Designing a minibinder against a Clostridium estertheticum DUF4003 family protein

Target sequence: MNQLVKEKLDRLIALFQEVSSKYNWEGSLTNHFTALTYTLNNREFDKEKIKDVRKYINQNTGIFSNYRGTSNIILSALLSSKYESPKHEFDRILDYDKKIRKAGYKNNMYLPIASYALLTSCSGEGMNTLRKIFLMIVNKN

Starting binder, 68 residues: DEELEALESYLDSLHSKYANDDDDDDDDDDDDDDSKKGKKSAVRKAFLALLKLQSDELMEESKEIVNQ

Backbone model:
């Protein structure tokens, strides 16, 4: 009946299997997240682009930064699936990071994700998503 | 209609799977390392929240497709 919805589900399942077979680096949750964000953004999975963005984030942050570990992987998957210029958008995330910290918010593990939420809000995308993410961060703290 | 139910069921099952893992020993009081728990638990909870929001967005987009 609704072929487009069926295609989204089939793609999500197929992408999870592809990501799992090629990247068993963060386990099932990370692989599903990567498959989901590429399905949502209708972009072809590209492990080399993700690797390139991960390297860029590491080169442009300190070794003790909140942008290491799981946050590096999350942001790399988000940016590479959503944007044509992921490195440019990461530079903008760092600008939001500075603004959040200047506004007096704690420098914690939520900060990279909050900065991403602001990026999506200021571009006119995902205003509802920004509100949900921000509320979850505030409620957890 | 059938396709929406299949998608919703898959996404619900996905979230339940990782929420149940979150109910395991790693994120509850069974973990003795409070400093380590604070960092890993916060990142994992944010990750699960992002997963849920992405799933909800995909469902909302799919419902709009059906309603057109």
């Amino acid at each position: 009946m609704n072929q487009l919805v069926k295609e989204k589900l089939d793609r999500l399942i197929a992408l999870f299997q592809e990501v799992s077979s090629k990247y068993n680096w963060e386990g099932s949750l990370t692989n599903h997240f990567t498959a989901l964000t590429y399905t949502l953004n209708n972009r072809e999975f590209d492990k080399e682009k993700i690797k390139d963005v991960r390297k860029y984030i590491n080169q442009n942050t300190g070794i003790f930064s909140n942008y290491r570990g799981t946050s590096n992987i999350i942001l790399s998957a988000l940016l590479s699936s959503k944007y044509e210029s992921p490195k440019h958008e990461f530079d903008r995330i760092l600008d939001y990071d500075k603004k959040i910290r200047k506004a007096g918010y704690k420098n914690n593990m939520y900060l990279p994700i909050a900065s991403y939420a602001l990026l999506t809000s200021c571009s006119g995308e995902g205003m509802n998503t920004l509100r949900k993410i921000f509320l979850m961060i505030v409620n957890k703290n | 209609d059938e396709e929406l139910e299949a998608l919703e069921s898959y996404l619900d099952s996905l979230h339940s799977k990782y929420a149940n893992d979150d109910d395991d020993d790693d994120d509850d009081d069974d973990d003795d390392d409070d400093s380590k728990k604070g960092k890993k638990s916060a990142v994992r909870k944010a990750f699960l929240a992002l997963l849920k929001l992405q799933s909800d967005e995909l469902m909302e987009e799919s419902k709009e497709i059906v309603n057109q």

The site is largely helical. Binder helix 1 lies along target V5, L9 and H32. Binder helix 2 crosses a hydrophobic surface that includes target L29, F33, L36 and I74, with M109 and Y110 to one side. All structures and binding effects described here are computed predictions, not measurements. Each mutant is compared with the parent, the best design so far, and every replacement is in the binder.

1. Q: Binder A46 touches target Y110. What does A46→M do? A: It is predicted to be tolerated, with no real gain, so the parent stays. Methionine also reaches target I113, but binder A42 loses target Y110, perhaps an even trade.

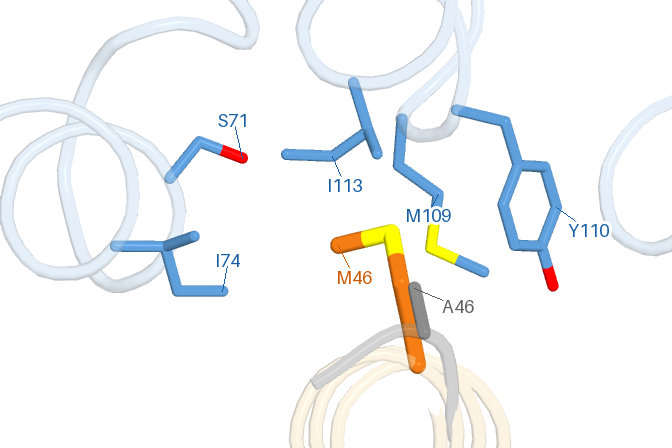
A46→M, with the old side chain gray, the new one orange, and target residues including Y110 and I113 blue. Each close-up shows one of several predicted models, with close polar atoms joined by dashes; the text follows the consensus of the predictions, so the two can differ.

2. Q: Binder A42 also rests against target Y110. How does A42→Q fare? A: The predicted effect is neutral, and alanine stays. Glutamine meets the same tyrosine, so its extra length seems to add little.

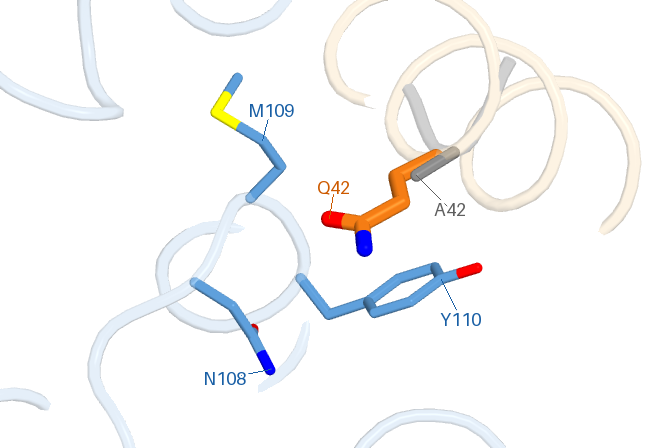
A42→Q beside target N108, M109 and Y110.

3. Q: Binder Y10 contacts target L9, L12 and I13 and hydrogen-bonds to H32. What follows from Y10→V? A: This mutant is predicted to be damaging and is dropped. Of those partners valine keeps only L9, probably being too short for the rest, and it has no hydroxyl for hydrogen bonding.

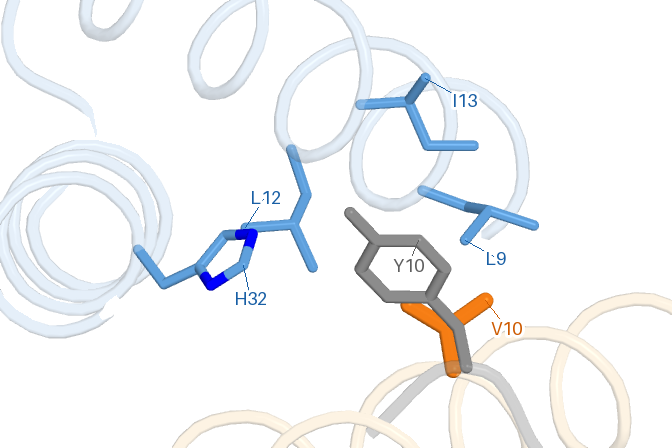
Y10→V with target L9, L12, I13 and H32.

4. Q: Binder Y18 hydrogen-bonds to target S28 and H32 and touches L29, while binder E57 and V66 meet target L40 and N2, respectively. What about Y18→Q, E57→W and V66→Q together? A: They are predicted to be severely damaging and are discarded. The binder cannot be placed reliably, so its new contacts are unknown. Losing the tyrosine may matter, but no single replacement can be blamed.

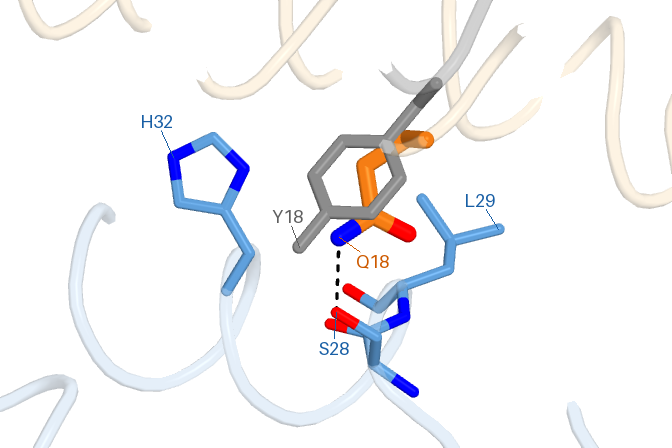
Y18→Q with target S28, L29 and H32.

5. Q: Binder F47 sits among target L29, T30, F33, T70 and I74. What happens with F47→M? A: The replacement is predicted to be advantageous and enters the parent. Methionine keeps those neighbors except T70, and binder Q54 gains target T37. A flexible hydrophobic chain may fit here more easily than a rigid ring, though the contacts alone do not explain the gain.

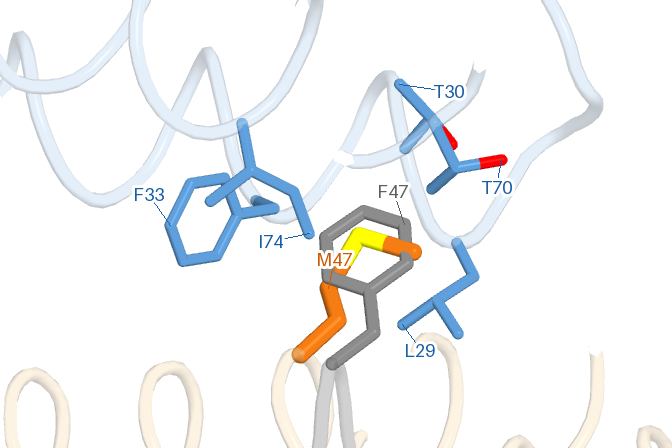
F47→M among target L29, T30, F33, T70 and I74.

6. Q: Binder L48 leans on target L29. Does L48→M matter? A: It is predicted to be tolerated, but leucine stays. Methionine meets the same residue, suggesting that either hydrophobic chain serves.

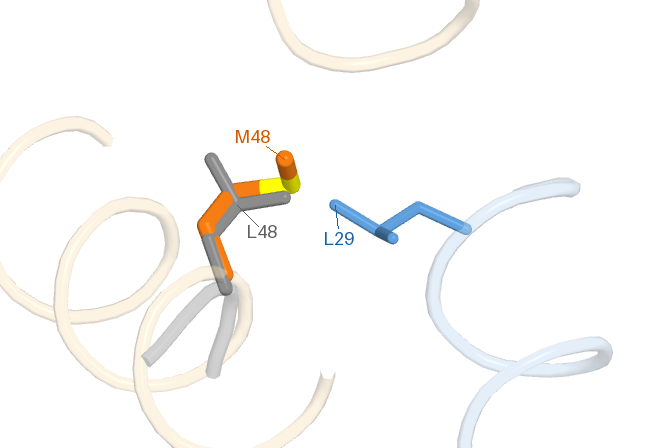
L48→M beside target L29.

7. Q: Binder V43 touches target T70 and M109, binder A46 touches target Y110, and binder L53 has no lasting partner. What do V43→E, A46→M and L53→I do? A: Predicted to be advantageous, this mutant becomes the parent. E43 keeps valine's contacts and adds a hydrogen bond to target T70, M46 meets target M109 and Y110, and I53 reaches target T129, K132 and I133. The new bond and wider packing may both help. A46→M was neutral alone in an earlier parent, but the contributions here cannot be separated.

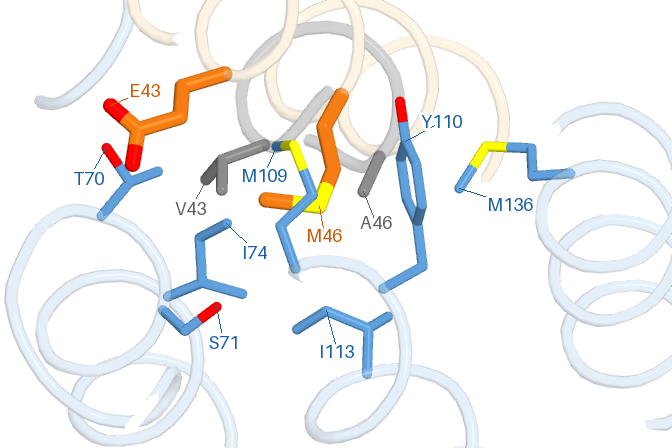
A46→M and V43→E near target T70, M109 and Y110.

8. Q: Binder A49 grazes target M136, binder L51 contacts target H32, F33 and L36, and binder E60 hydrogen-bonds to target N128. How do A49→E, L51→I and E60→K fare? A: The set is predicted to be damaging, and the parent stands. E49 hydrogen-bonds to target Y110, I51 trades target H32 and L36 for L29, and K60 finds no stable partner. Binder Y10 also loses its bond to target H32. The losses plausibly outweigh the gains.

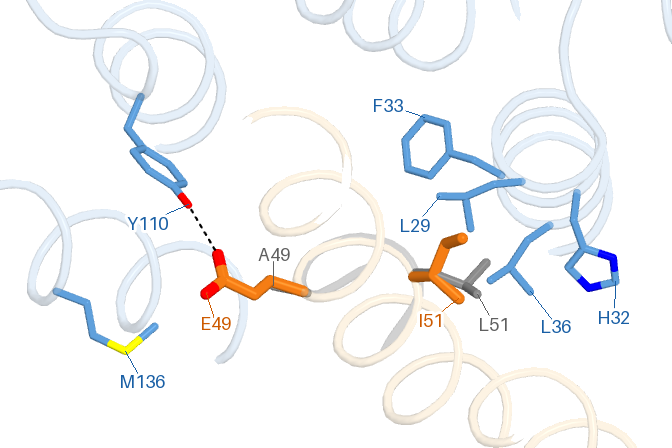
L51→I and A49→E with target L29, F33, L36 and Y110.

9. Q: Binder Y18 bonds to target S28 and H32, binder I53 lies against target T129, K132 and I133, and binder E61 forms a salt bridge with target K8. What comes of Y18→E, I53→D and E61→A? A: Together they are predicted to be damaging, so none is kept. E18 still hydrogen-bonds to target S28 and H32. D53 bonds to target T129 but gives up K132 and I133, and A61 cannot form the bridge. Lost hydrophobic contact and lost charge pairing are both possible causes.

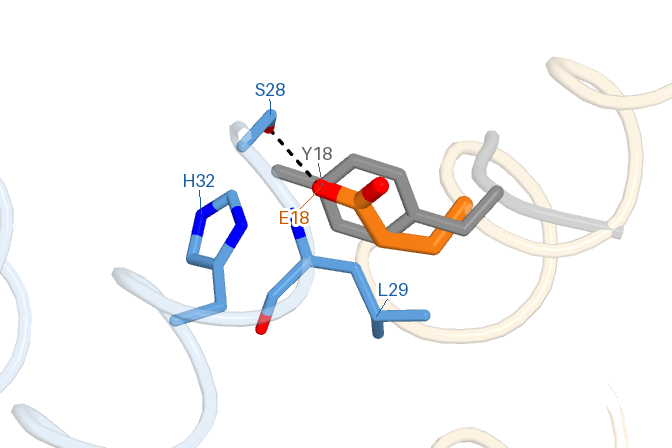
Y18→E with target S28, L29 and H32.

10. Q: Binder Y10 and E43 hydrogen-bond to target H32 and T70, respectively, and binder Q54 touches target L36 and L40. What about Y10→F, E43→N and Q54→G? A: A damaging effect is predicted, and the parent remains. F10 and N43 keep their packing but lose those bonds, while G54 hardly reaches the target. Glycine may also loosen the helix, though no cause is isolated.

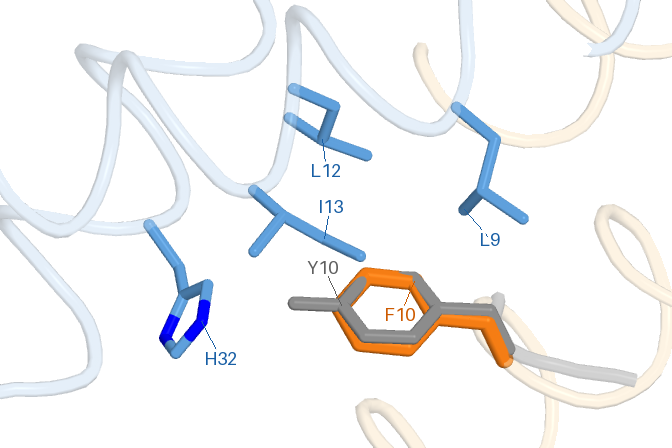
Y10→F with target L9, L12, I13 and H32.

11. Q: Binder E3 contacts target M1, N2, V5 and K6, with a hydrogen bond to the N2 backbone. What does E3→D change? A: It is predicted to be tolerated, though it is not adopted. The shorter aspartate keeps only target V5, so the other contacts seem to count for little.

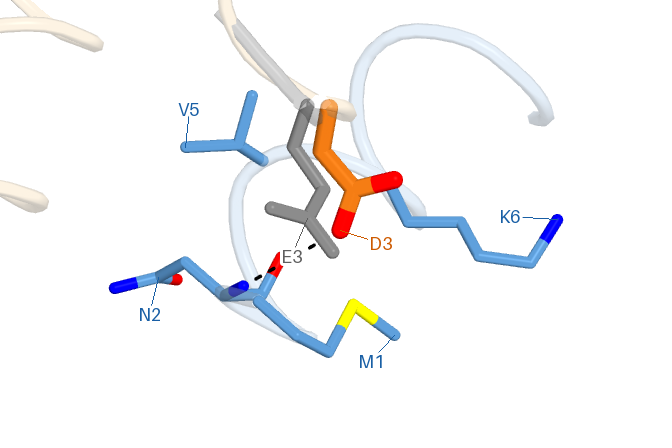
E3→D near target M1, N2, V5 and K6.

12. Q: Binder E2 brushes target M1, binder L51 meets target H32, F33 and L36, and binder Q54 meets target L36 and L40. How do E2→P, L51→F and Q54→L fare? A: This combination is predicted to be advantageous and becomes the parent. F51 adds target L29, L54 adds target F33, and P2 makes no lasting contact. Fuller nonpolar coverage of this hydrophobic patch is a likely reason, although none of these replacements is tested alone.

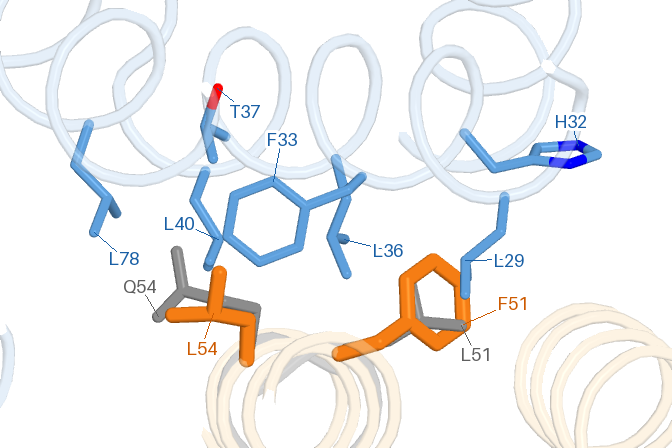
Q54→L and L51→F with target L29, F33, L36 and L40.

13. Q: Binder E3 now touches target N2, V5 and K6, binder S62 touches target V5, and binder G38 has no regular partner. What follows from E3→D, G38→K and S62→A? A: The prediction is essentially unchanged, and the parent stays. D3 loses target K6, A62 keeps target V5, and K38 remains unengaged. The serine hydroxyl appears dispensable.

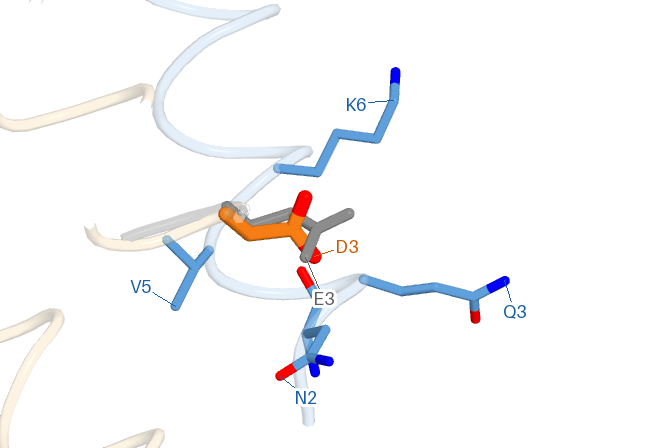
E3→D beside target N2, Q3, V5 and K6.

14. Q: Binder E3 and S62 have those same contacts, and binder D12 has none that persists. What about E3→D, D12→T and S62→A? A: These are predicted to be tolerated, without displacing the parent. D3 touches target N2 and V5, A62 retains target V5, and T12 gains nothing. Binder L7 loses target V5, apparently at little cost.

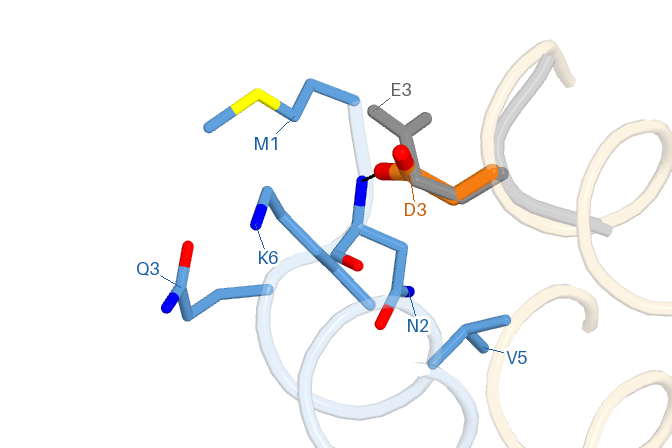
E3→D with target M1, N2, V5 and K6.

15. Q: Binder L50 nestles among target F33, I74, I113, I133 and M136, binder E3 meets target N2, V5 and K6, and binder E5 lacks a steady partner. What do E3→D, E5→D and L50→I do? A: The mutant is predicted to be neutral and is not kept. I50 loses target I133 and M136, D3 loses target K6, and D5 stays unengaged. The remaining hydrophobic contact with target F33, I74 and I113 may suffice.

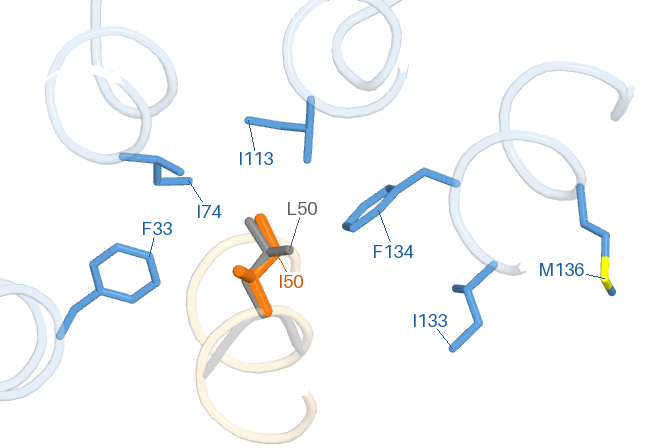
L50→I among target F33, I74, I113, I133 and M136.

16. Q: With binder E3 against target N2, V5 and K6, how does E3→D alone fare in this parent? A: Again it is predicted to be tolerated, and glutamate stays. Aspartate retains target N2 and V5, suggesting that reaching K6 is unimportant.

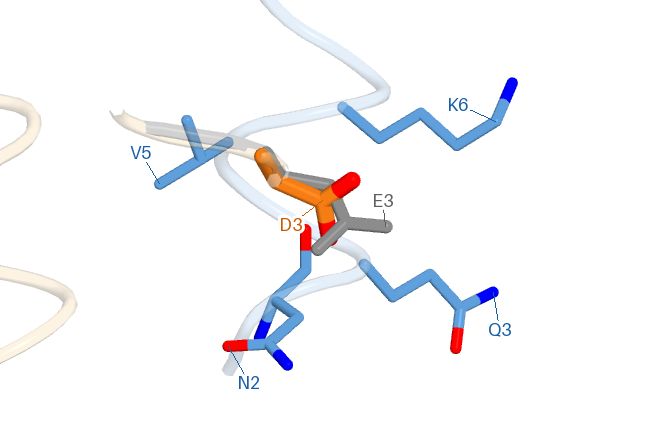
E3→D near target N2, Q3, V5 and K6.

17. Q: Binder K37, in helix 2, makes no sustained target contact. What happens with K37→G? A: No appreciable change is predicted, and the parent stands. Glycine makes no lasting contact either, probably because this position lies outside the interface.

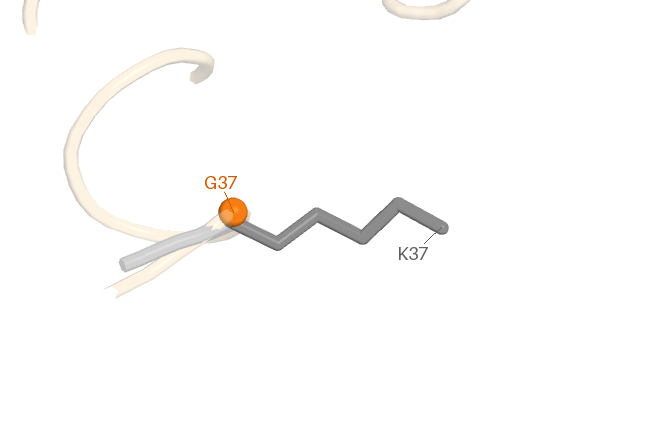
K37→G, with no target residue close enough to draw.

The best design is mutant 12, which carries E2→P, V43→E, A46→M, F47→M, L51→F, L53→I and Q54→L. It is predicted to be far better than the start, and its interface is modelled with confidence.

Final sequence: DPELEALESYLDSLHSKYANDDDDDDDDDDDDDDSKKGKKSAERKMMLALFKILSDELMEESKEIVNQ

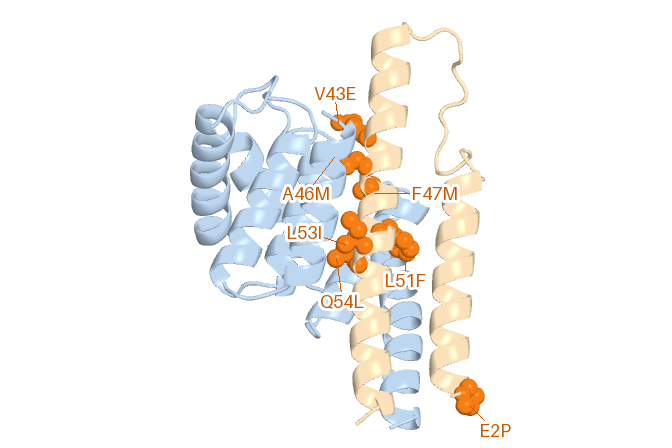
The final complex, with the target pale blue, the binder pale orange, and side chains that differ from the start as orange spheres.

The predictions favor a hydrophobic face on binder helix 2, centered on target F33. Methionine at binder position 47 has the most direct support, as it improves on phenylalanine by itself. Binder F51 and L54, favored within one combination, cover target L29, F33, L36 and L40. Binder E43, M46 and I53, favored within another, reach target T70, Y110 and I133, respectively. Binder position 50 accepts leucine or isoleucine.

Around that core, the predictions favor keeping binder Y10 against target L9, L12 and I13. Less certainly, they favor binder Y18 bonded to target S28 and H32, and binder E61 paired with target K8. They argue against a short side chain such as valine at binder position 10 and, from combined replacements only, against isoleucine at 51, aspartate at 53 and glycine at 54. Binder positions 3, 37, 42 and 48 appear indifferent to the replacements tried.